Reading a minibinder's interface, one change at a time

The target is a JAB domain-containing protein from Actinomycetes.

Target sequence: MPLRINPGGFIDLLDDVRQHGQRDRETGALLLTAPGTDEVAVIALTADTGIRRRSDLFTITRPAFDSLFTYAEDAGLQVRAMIHSHRGAAFLSATDRTHGLNLRGFISAVIPDYACPSNRPDHWGWWRFNDSWIPTVPATLEESLPAPKIIKFDAEAVHDH

Starting binder sequence: MEKLTAEEFKEIADKKAKKLIKLRKEKGKDVEALKKFVKRQKRRFASMSYEEIKNNWSNTSMMIHVYFKDDPDAMELIDSLDKALKRVK

The predicted pose of the binder on its target:
Amino acid sequence: MPLRINPGGFIDLLDDVRQHGQRDRETGALLLTAPGTDEVAVIALTADTGIRRRSDLFTITRPAFDSLFTYAEDAGLQVRAMIHSHRGAAFLSATDRTHGLNLRGFISAVIPDYACPSNRPDHWGWWRFNDSWIPTVPATLEESLPAPKIIKFDAEAVHDH
Amino acid sequence: MEKLTAEEFKEIADKKAKKLIKLRKEKGKDVEALKKFVKRQKRRFASMSYEEIKNNWSNTSMMIHVYFKDDPDAMELIDSLDKALKRVK
């Protein structure tokens, strides 16, 4: 089952991708759902501490993941997907595949052309892990859903935004 | 019958977590982060039903992957618990 999100739900993520992309940097975020649903309830953007960004690299360190997982556990949410950006094409590099969250059912997406990203999720690359990263369908836009809550996290804290 | 109760699953998980801590100690690896993680997960699961454990298991598995991805003993623990969870009624 694909993830489901309000049509305007990716606006803040896309703004974040564009801002970093205009400085020739990758960035990324995680998508959280309530248990047993595919409805995106929270989008967690990355801040700075414990986050590495280059033109060809995006890495979240263990302390930054600790902040997010603590938030998710306290909020009763599941971390379901990671989206990151590329300067060029949407693909999973060898590094993305090696350092990914390689758990059955986990979703990875790549937003291409990060200085001018498309606002259409079907223009991005989408994969689901099942023994390997297999291409899958994009998140579906559903107008009846509430907008997701946007948070920002790094190794120091989780903030509402 | 190879079916498990939620309480039996929690006992199996606790025993396997203690074994992993012991193995890491024997190999000279750090165990403090693992002990804190195990203590927190045990506390959170203590009041959970089987359905609640199932709904939360993916995050727990993911955290072990993040924390201990290069540790084959930790990866074996995840695989073993995944199989045991499928046997719970």
């Amino acid at each position: 089952m694909p993830l489901r999100i309000n049509p305007g739900g990716f606006i803040d993520l896309l703004d974040d991708v564009r801002q970093h992309g205009q400085r020739d940097r990758e960035t990324g975020a995680l998508l959280l759902t309530a248990p047993g649903t595919d409805e995106v309830a929270v989008i967690a953007l990355t801040a700075d501490t414990g986050i590495r960004r280059r033109s060809d690299l995006f890495t979240i360190t263990r302390p930054a993941f600790d902040s997010l997982f603590t938030y998710a556990e306290d909020a009763g949410l599941q971390v379901r997907a990671m989206i990151h950006s590329h300067r060029g094409a949407a693909f999973l590099s060898a590094t993305d595949r090696t350092h990914g969250l390689n758990l059955r059912g986990f979703i990875s997406a790549v937003i291409p052309d990060y200085a001018c990203p498309s606002n259409r999720p079907d223009h991005w690359g989408w994969w689901r892990f099942n023994d390997s990263w297999i291409p899958t369908v994009p998140a579906t836009l559903e107008e009846s859903l509430p907008a997701p809550k946007i948070i920002k996290f790094d190794a120091e804290a989780v903030h509402d935004h | 019958m190879e079916k498990l109760t939620a309480e039996e699953f929690k006992e199996i998980a606790d025993k396997k977590a203690k074994k992993l801590i012991k193995l890491r100690k024997e190999k000279g690896k750090d165990v403090e982060a693992l002990k804190k993680f195990v203590k927190r997960q045990k506390r959170r699961f203590a009041s959970m039903s089987y359905e609640e454990i199932k709904n939360n298991w993916s995050n727990t598995s993911m955290m072990i992957h993040v924390y201990f991805k290069d540790d084959p003993d930790a990866m074996e623990l995840i695989d073993s618990l995944d199989k045991a969870l499928k046997r719970v009624k």

Every structure and every effect on binding described here is computed, taken from a structure prediction model's own assessment of the interface, and none has been measured.

What happens when arginine takes the place of Met63, in the binder's third helix? Predicted binding is improved, and this variant becomes the parent sequence. Met63 rests against the target's Phe69 and does little else. Arg63 keeps that contact and adds salt bridges to the target's Asp66 and Glu73. The likely reason is charge: a positive side chain suits a spot with two acids close by.

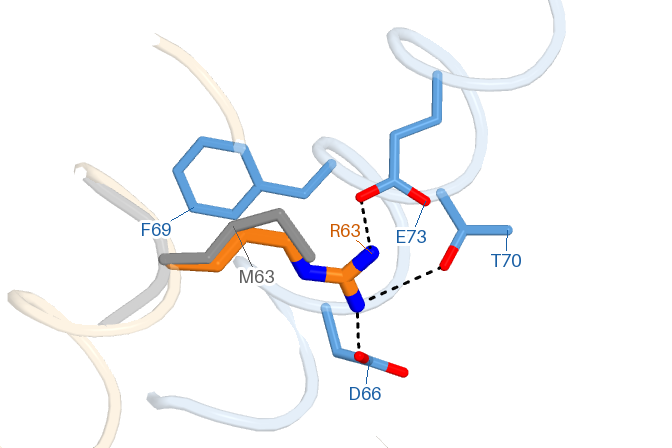
Arginine in place of Met63, with the old side chain in gray, the new one in orange and the target's Asp66, Phe69, Thr70 and Glu73 in blue. The close-ups each come from a single predicted structure, whose polar contacts are dashed; the text follows the consensus of the predictions, so the two can differ.

Now try three changes together: glutamate in place of Arg63, isoleucine in place of Val66 in the same helix, and glycine in place of Lys69 in the loop that follows. How does the complex respond? The variant is predicted to destabilize it, so the parent sequence stays as it is. Glu63 still touches Phe69 but loses both salt bridges, plausibly because its negative charge is repelled by Asp66 and Glu73. Ile66 keeps Val66's contacts with the target's Phe65 and Phe69 and reaches Leu101 as well, while Lys69 gives up only a faint contact with His99. Elsewhere, the binder's Tyr67 loses its hydrogen bond to Asp66. With three changes made at once, the loss can't be pinned on any one of them.

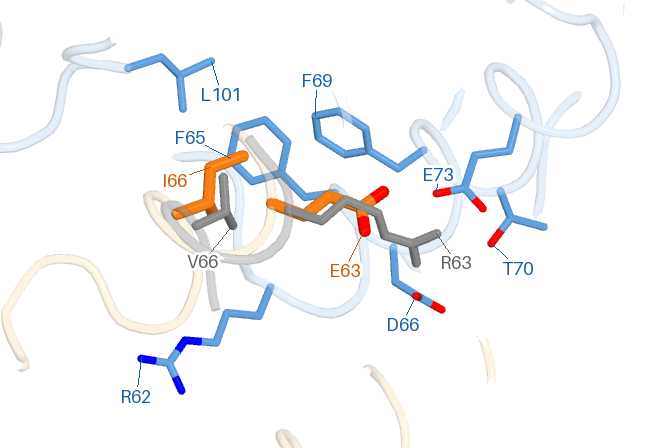
Glutamate in place of Arg63 and isoleucine in place of Val66, near the target's Arg62, Phe65, Asp66, Phe69, Thr70, Glu73 and Leu101.

Does the second helix accept acids? This variant puts glutamate in place of both Gln41 and Arg44, along with threonine in place of Ser61 in the third helix. Predicted binding is reduced, and none of the three is kept. Gln41 hydrogen-bonds to the target's Glu73, and Arg44 forms a salt bridge with the same residue. After the changes, Glu41 sits near Glu73 with a matching negative charge, and Glu44 has no lasting contact. Thr61 grazes Leu103 much as Ser61 does. Repulsion between acids is a reasonable inference, although the three effects are not separated.

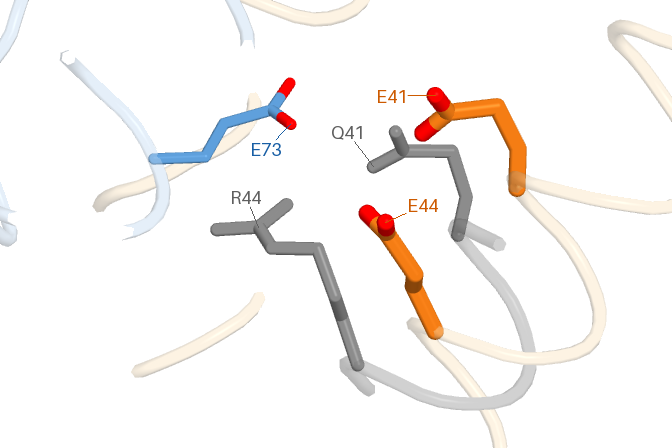
Glutamate in place of Gln41 and of Arg44, beside the target's Glu73.

What if valine replaces both Arg40 and Gln41 in the second helix, while arginine takes the place of Met62 in the third? The variant is predicted to destabilize the complex severely, and the parent sequence is unchanged. The model no longer settles on a trustworthy placement of the binder, so there are no new contacts to interpret. What is at stake is clear from the parent: Arg40 and Gln41 engage acidic target residues, and Met62 lies among Phe69, Val79, Leu101, Leu103 and Phe106. Placing a charge in that greasy surround probably costs a good deal, but the share of each change is unknown.

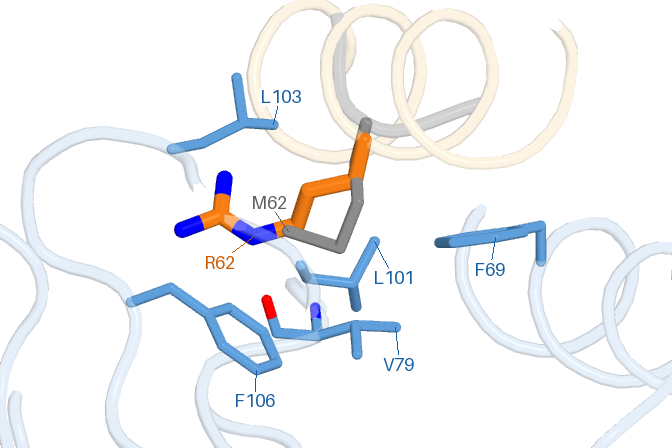
Arginine in place of Met62, with the target's Phe69, Val79, Leu101, Leu103 and Phe106.

Could a purely greasy side chain do the job at position 63, with leucine in place of Arg63? Predicted binding is reduced, and arginine stays. Leu63 holds on to Phe69 but can't form the salt bridges to Asp66 and Glu73, having no charge to offer. Nearby contacts shift too: the binder's Arg40 exchanges its salt bridge with Glu73 for one with Asp66, and Val66 moves from Phe69 to the target's Arg62. The lost charge pairing is the simplest explanation.

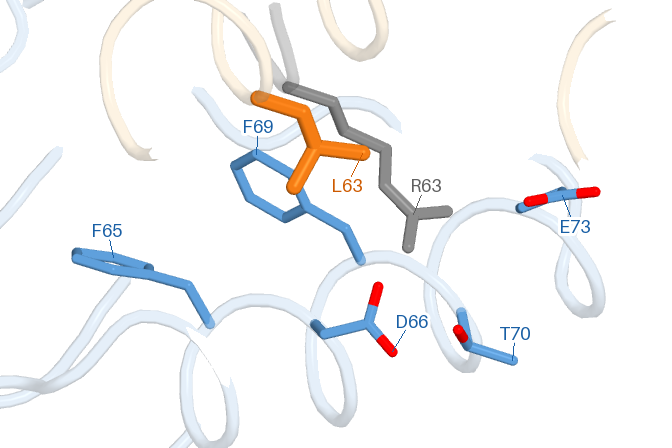
Leucine in place of Arg63, near the target's Phe65, Asp66, Phe69, Thr70 and Glu73.

At position 62, how does leucine in place of Met62 compare? This variant is predicted to stabilize the complex, and Leu62 is carried forward in the new parent sequence. Both side chains are nonpolar, and Leu62 touches the same five target residues as Met62: Phe69, Val79, Leu101, Leu103 and Phe106. The contacts therefore show why leucine is tolerated, but not why it does better.

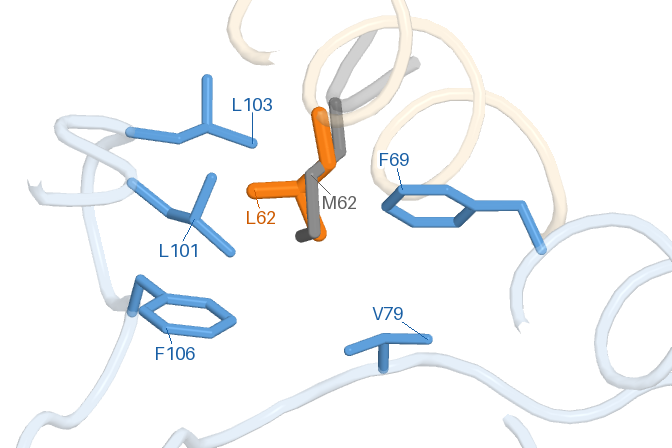
Leucine in place of Met62, with the target's Phe69, Val79, Leu101, Leu103 and Phe106.

Is one positive charge as good as another in the second helix, with lysine in place of Arg44? Not here: predicted binding is reduced, and Arg44 remains. Lys44 keeps the salt bridge with Glu73 but not the closer packing against it. Around it, Arg40 loses its salt bridges with Glu73 and Asp74, and Gln41 loses its hydrogen bond to Glu73, while Arg63 gains a hydrogen bond to the target's Thr70. The charge itself is preserved, so the loss may come from this wider loosening around Glu73.

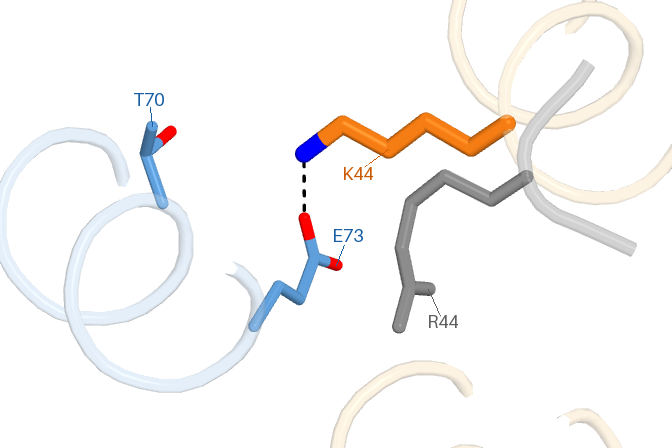
Lysine in place of Arg44, near the target's Thr70 and Glu73.

What about a helix position turned away from the target, with glycine in place of Ala33 in the second helix? Predicted binding is essentially unchanged, and the parent sequence keeps its alanine. Neither residue has a steady contact with the target, which fits the flat result.

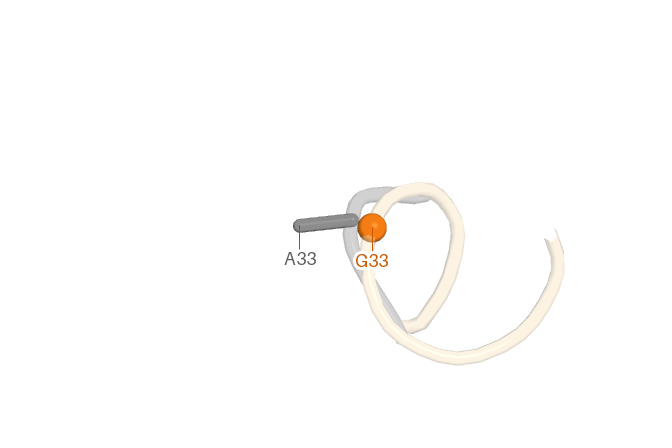
Glycine in place of Ala33, with no target residue close enough to be drawn.

Next come three changes at once: tryptophan in place of Met48, in the loop between the second and third helices; glycine in place of Lys69; and alanine in place of Lys83, in the fourth helix. What is the net effect? Predicted binding is greatly improved, and all three enter the new parent sequence. Met48 has no steady contact, whereas Trp48 lies against the target's Glu73, where the binder's Asn56 now packs as well. There are losses too: Lys69's hydrogen bond to His99, Arg40's salt bridges with Glu73 and Asp74, and Gln41's hydrogen bond to Glu73. Position 83 touches nothing before or after. The large new aromatic surface is a plausible source of the gain, but this variant alone doesn't prove it.

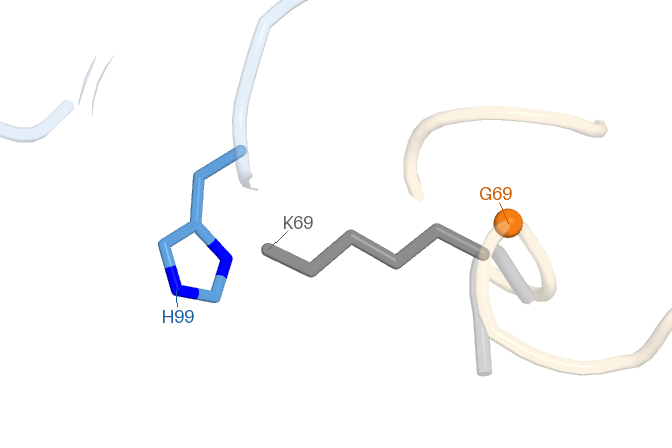
Glycine in place of Lys69, near the target's His99.

With Trp48 in place, does position 63 still need arginine, or will lysine in place of Arg63 serve? Predicted binding is unchanged, and Arg63 is retained. Lys63 keeps the contact with Phe69 and the salt bridge with Glu73, but not the one with Asp66. Meanwhile the binder's Arg44 picks up salt bridges with Glu73 and Asp74, and Val66 no longer packs on Phe69. Keeping a positive charge here appears to be enough.

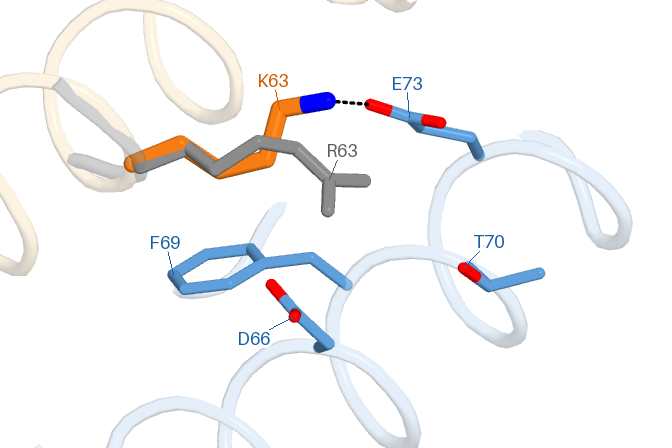
Lysine in place of Arg63, near the target's Asp66, Phe69, Thr70 and Glu73.

Suppose that same lysine in place of Arg63 is joined by leucine in place of Arg44 and leucine in place of Ile78, in the fourth helix. Does the complex hold up? It is predicted to be strongly destabilized, and the parent sequence stands. Lysine at 63 is neutral when tested alone, so suspicion falls on the other two changes or on the combination. Yet Leu44 grazes Glu73 just as Arg44 does, and Leu78 loses only a slight touch on Leu103. Other contacts go as well: Asn56 leaves Glu73, and His65 lets go of Leu101 and of the backbone of Asn102. The contacts don't say which change sets this off.

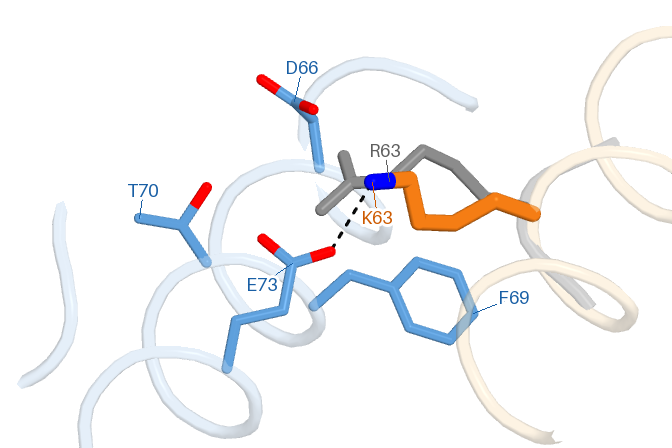
Lysine in place of Arg63, near the target's Asp66, Phe69, Thr70 and Glu73.

Is any aromatic side chain good enough in the loop, such as phenylalanine in place of Trp48? Predicted binding is reduced, and Trp48 stays. Phe48 has no steady contact with the target, and Asn56 loses its hold on Glu73 too. Arg44 packs on Glu73 and forms a salt bridge with it, but that doesn't make up the difference. Phenylalanine is smaller than tryptophan, which may be why it fails to keep the contact.

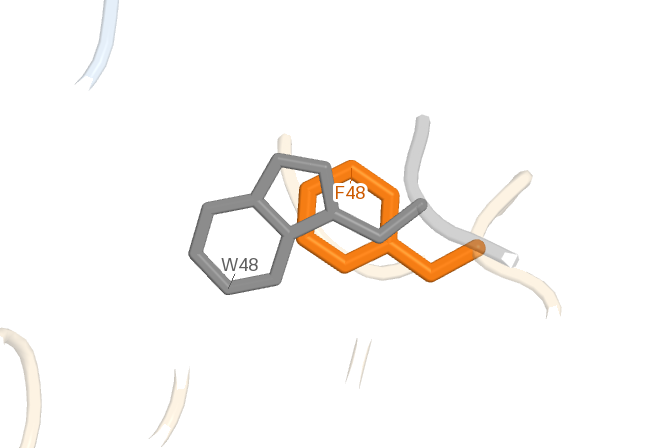
Phenylalanine in place of Trp48, with the old binder laid onto the new pose and no target residue close enough to be drawn.

How does isoleucine in place of His65, in the third helix, fare? The variant is predicted to stabilize the complex, and Ile65 joins the parent sequence. His65 packs on the target's Leu101, Asn102 and Leu103, and its side chain hydrogen-bonds to the backbone of Asn102. Ile65 gives up that hydrogen bond but keeps both leucines, and Ser61 now packs on Leu103 as well. A nonpolar side chain probably suits these leucines better than a polar one.

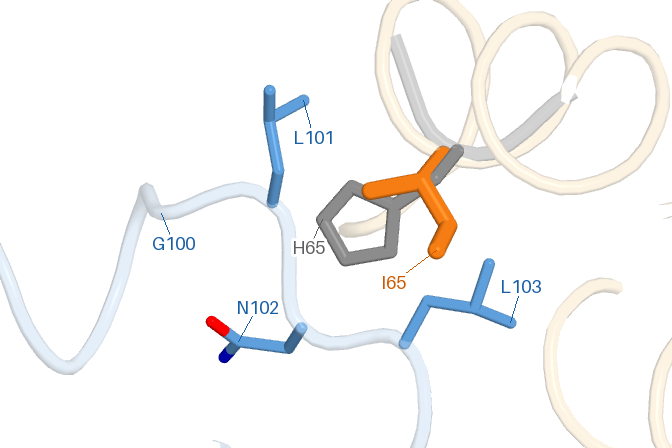
Isoleucine in place of His65, near the target's Gly100, Leu101, Asn102 and Leu103.

Can three surface changes be made together: lysine in place of Glu52 and alanine in place of Ser61, both in the third helix, and asparagine in place of Glu76 in the fourth? Predicted binding is unchanged, and none is adopted. Lys52 only grazes the target's Glu73 and Asp74, Ala61 packs on Leu103 as Ser61 does, and position 76 makes no contact either way. The result matches this quiet picture, though small opposing effects could cancel.

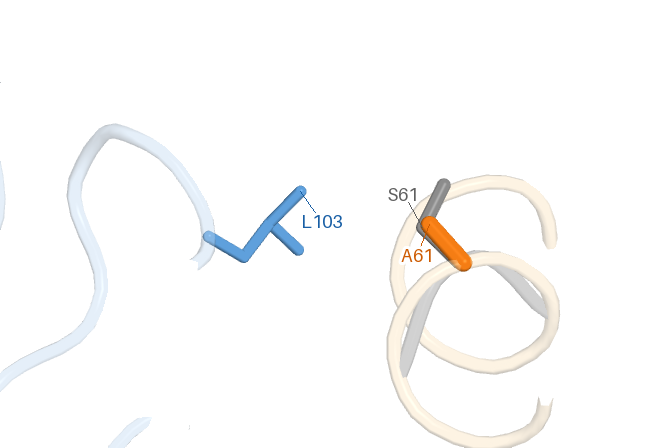
Alanine in place of Ser61, beside the target's Leu103.

What does lysine in place of Glu52 do alone? Predicted binding again stays level, and Glu52 remains. The new positive charge comes near the acidic Glu73 and Asp74 but makes only fleeting contact, which is probably too little to matter.

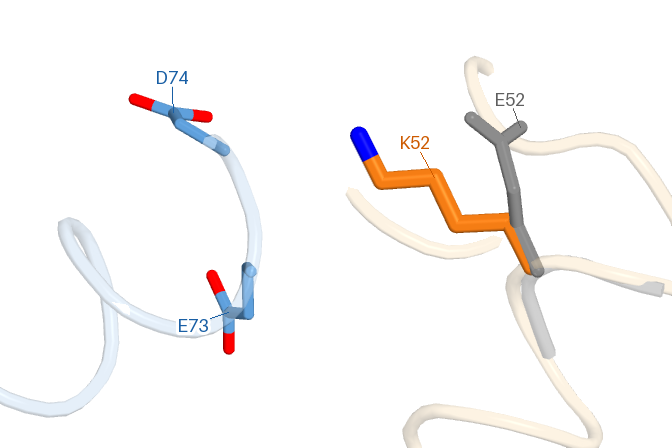
Lysine in place of Glu52, near the target's Glu73 and Asp74.

And asparagine in place of Glu76 alone? There is no real difference in predicted binding, and the parent sequence is kept. Neither side chain has a steady contact with the target, so removing this charge has no visible consequence at the interface.

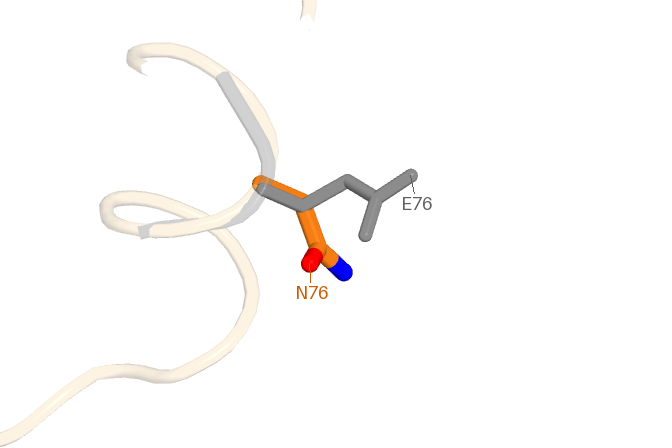
Asparagine in place of Glu76, with no target residue close enough to be drawn.

Would a smaller, more polar ring work in the loop, with histidine in place of Trp48? This variant is predicted to destabilize the complex, and tryptophan is retained. His48 loses the contact with Glu73, and a new hydrogen bond from the backbone of the binder's Val66 to the target's Arg62 doesn't compensate. As with phenylalanine, the smaller ring may simply fall short.

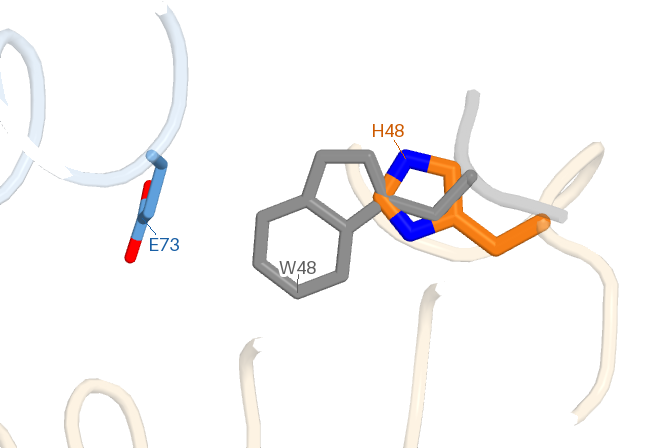
Histidine in place of Trp48, near the target's Glu73.

Finally, what does lysine in place of Ser47, at the end of the second helix, change? Predicted binding holds steady, and Ser47 stays. Neither residue makes steady contact with the target, so an added charge here goes unnoticed.

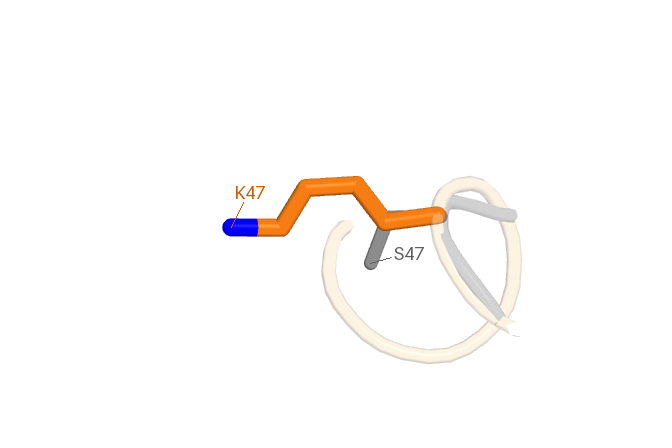
Lysine in place of Ser47, with no target residue close enough to be drawn.

The best design overall is therefore the parent sequence that gained isoleucine at 65. It differs from the start by Trp48, Leu62, Arg63, Ile65, Gly69 and Ala83, and its predicted binding is greatly improved over the starting design.

Final binder sequence: MEKLTAEEFKEIADKKAKKLIKLRKEKGKDVEALKKFVKRQKRRFASWSYEEIKNNWSNTSLRIIVYFGDDPDAMELIDSLDAALKRVK

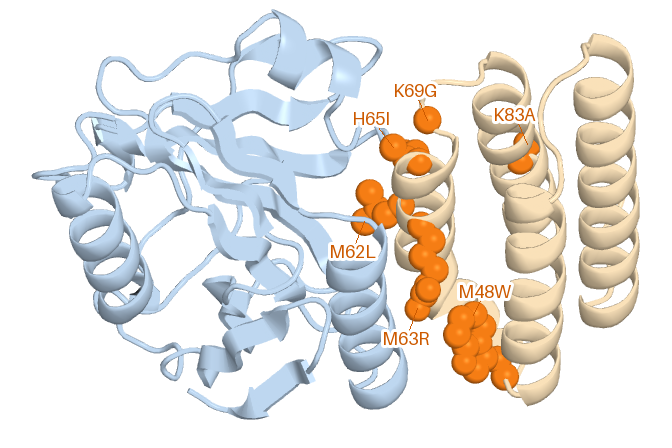
The whole final complex, with the target in pale blue, the binder in pale orange and the side chains that differ from the start as orange spheres.

What, then, does this target want from a binder? The predictions favor a third helix with a nonpolar face. Position 62 sits among Phe69, Val79, Leu101, Leu103 and Phe106 and does best with leucine; arginine there appears only in a variant that fails badly alongside two other changes. Position 65 favors isoleucine over histidine, against Leu101 and Leu103.

Beside that face, the target's Asp66 and Glu73 call for a positive charge at position 63. Arginine and lysine score alike there, leucine is worse, and glutamate is worse in company with other changes. In the loop, position 48 favors tryptophan against Glu73, since phenylalanine and histidine both lose ground. Arg44 is best left alone: lysine weakens predicted binding, and the variants with glutamate or leucine there also do worse, though each carries other changes.

Several residues in the final interface are never varied, so their worth is inferred from contacts alone. Asn55 and Asn59 hydrogen-bond with the strand around Val79 and its approach, and Tyr67 engages Arg62 and Asp66.

The things to avoid are acids facing Asp66 and Glu73, a charge buried among the target's greasy residues, and a small ring where tryptophan reaches. Positions 33, 47, 52 and 76 tolerate the changes tried, so they offer freedom but little predicted gain.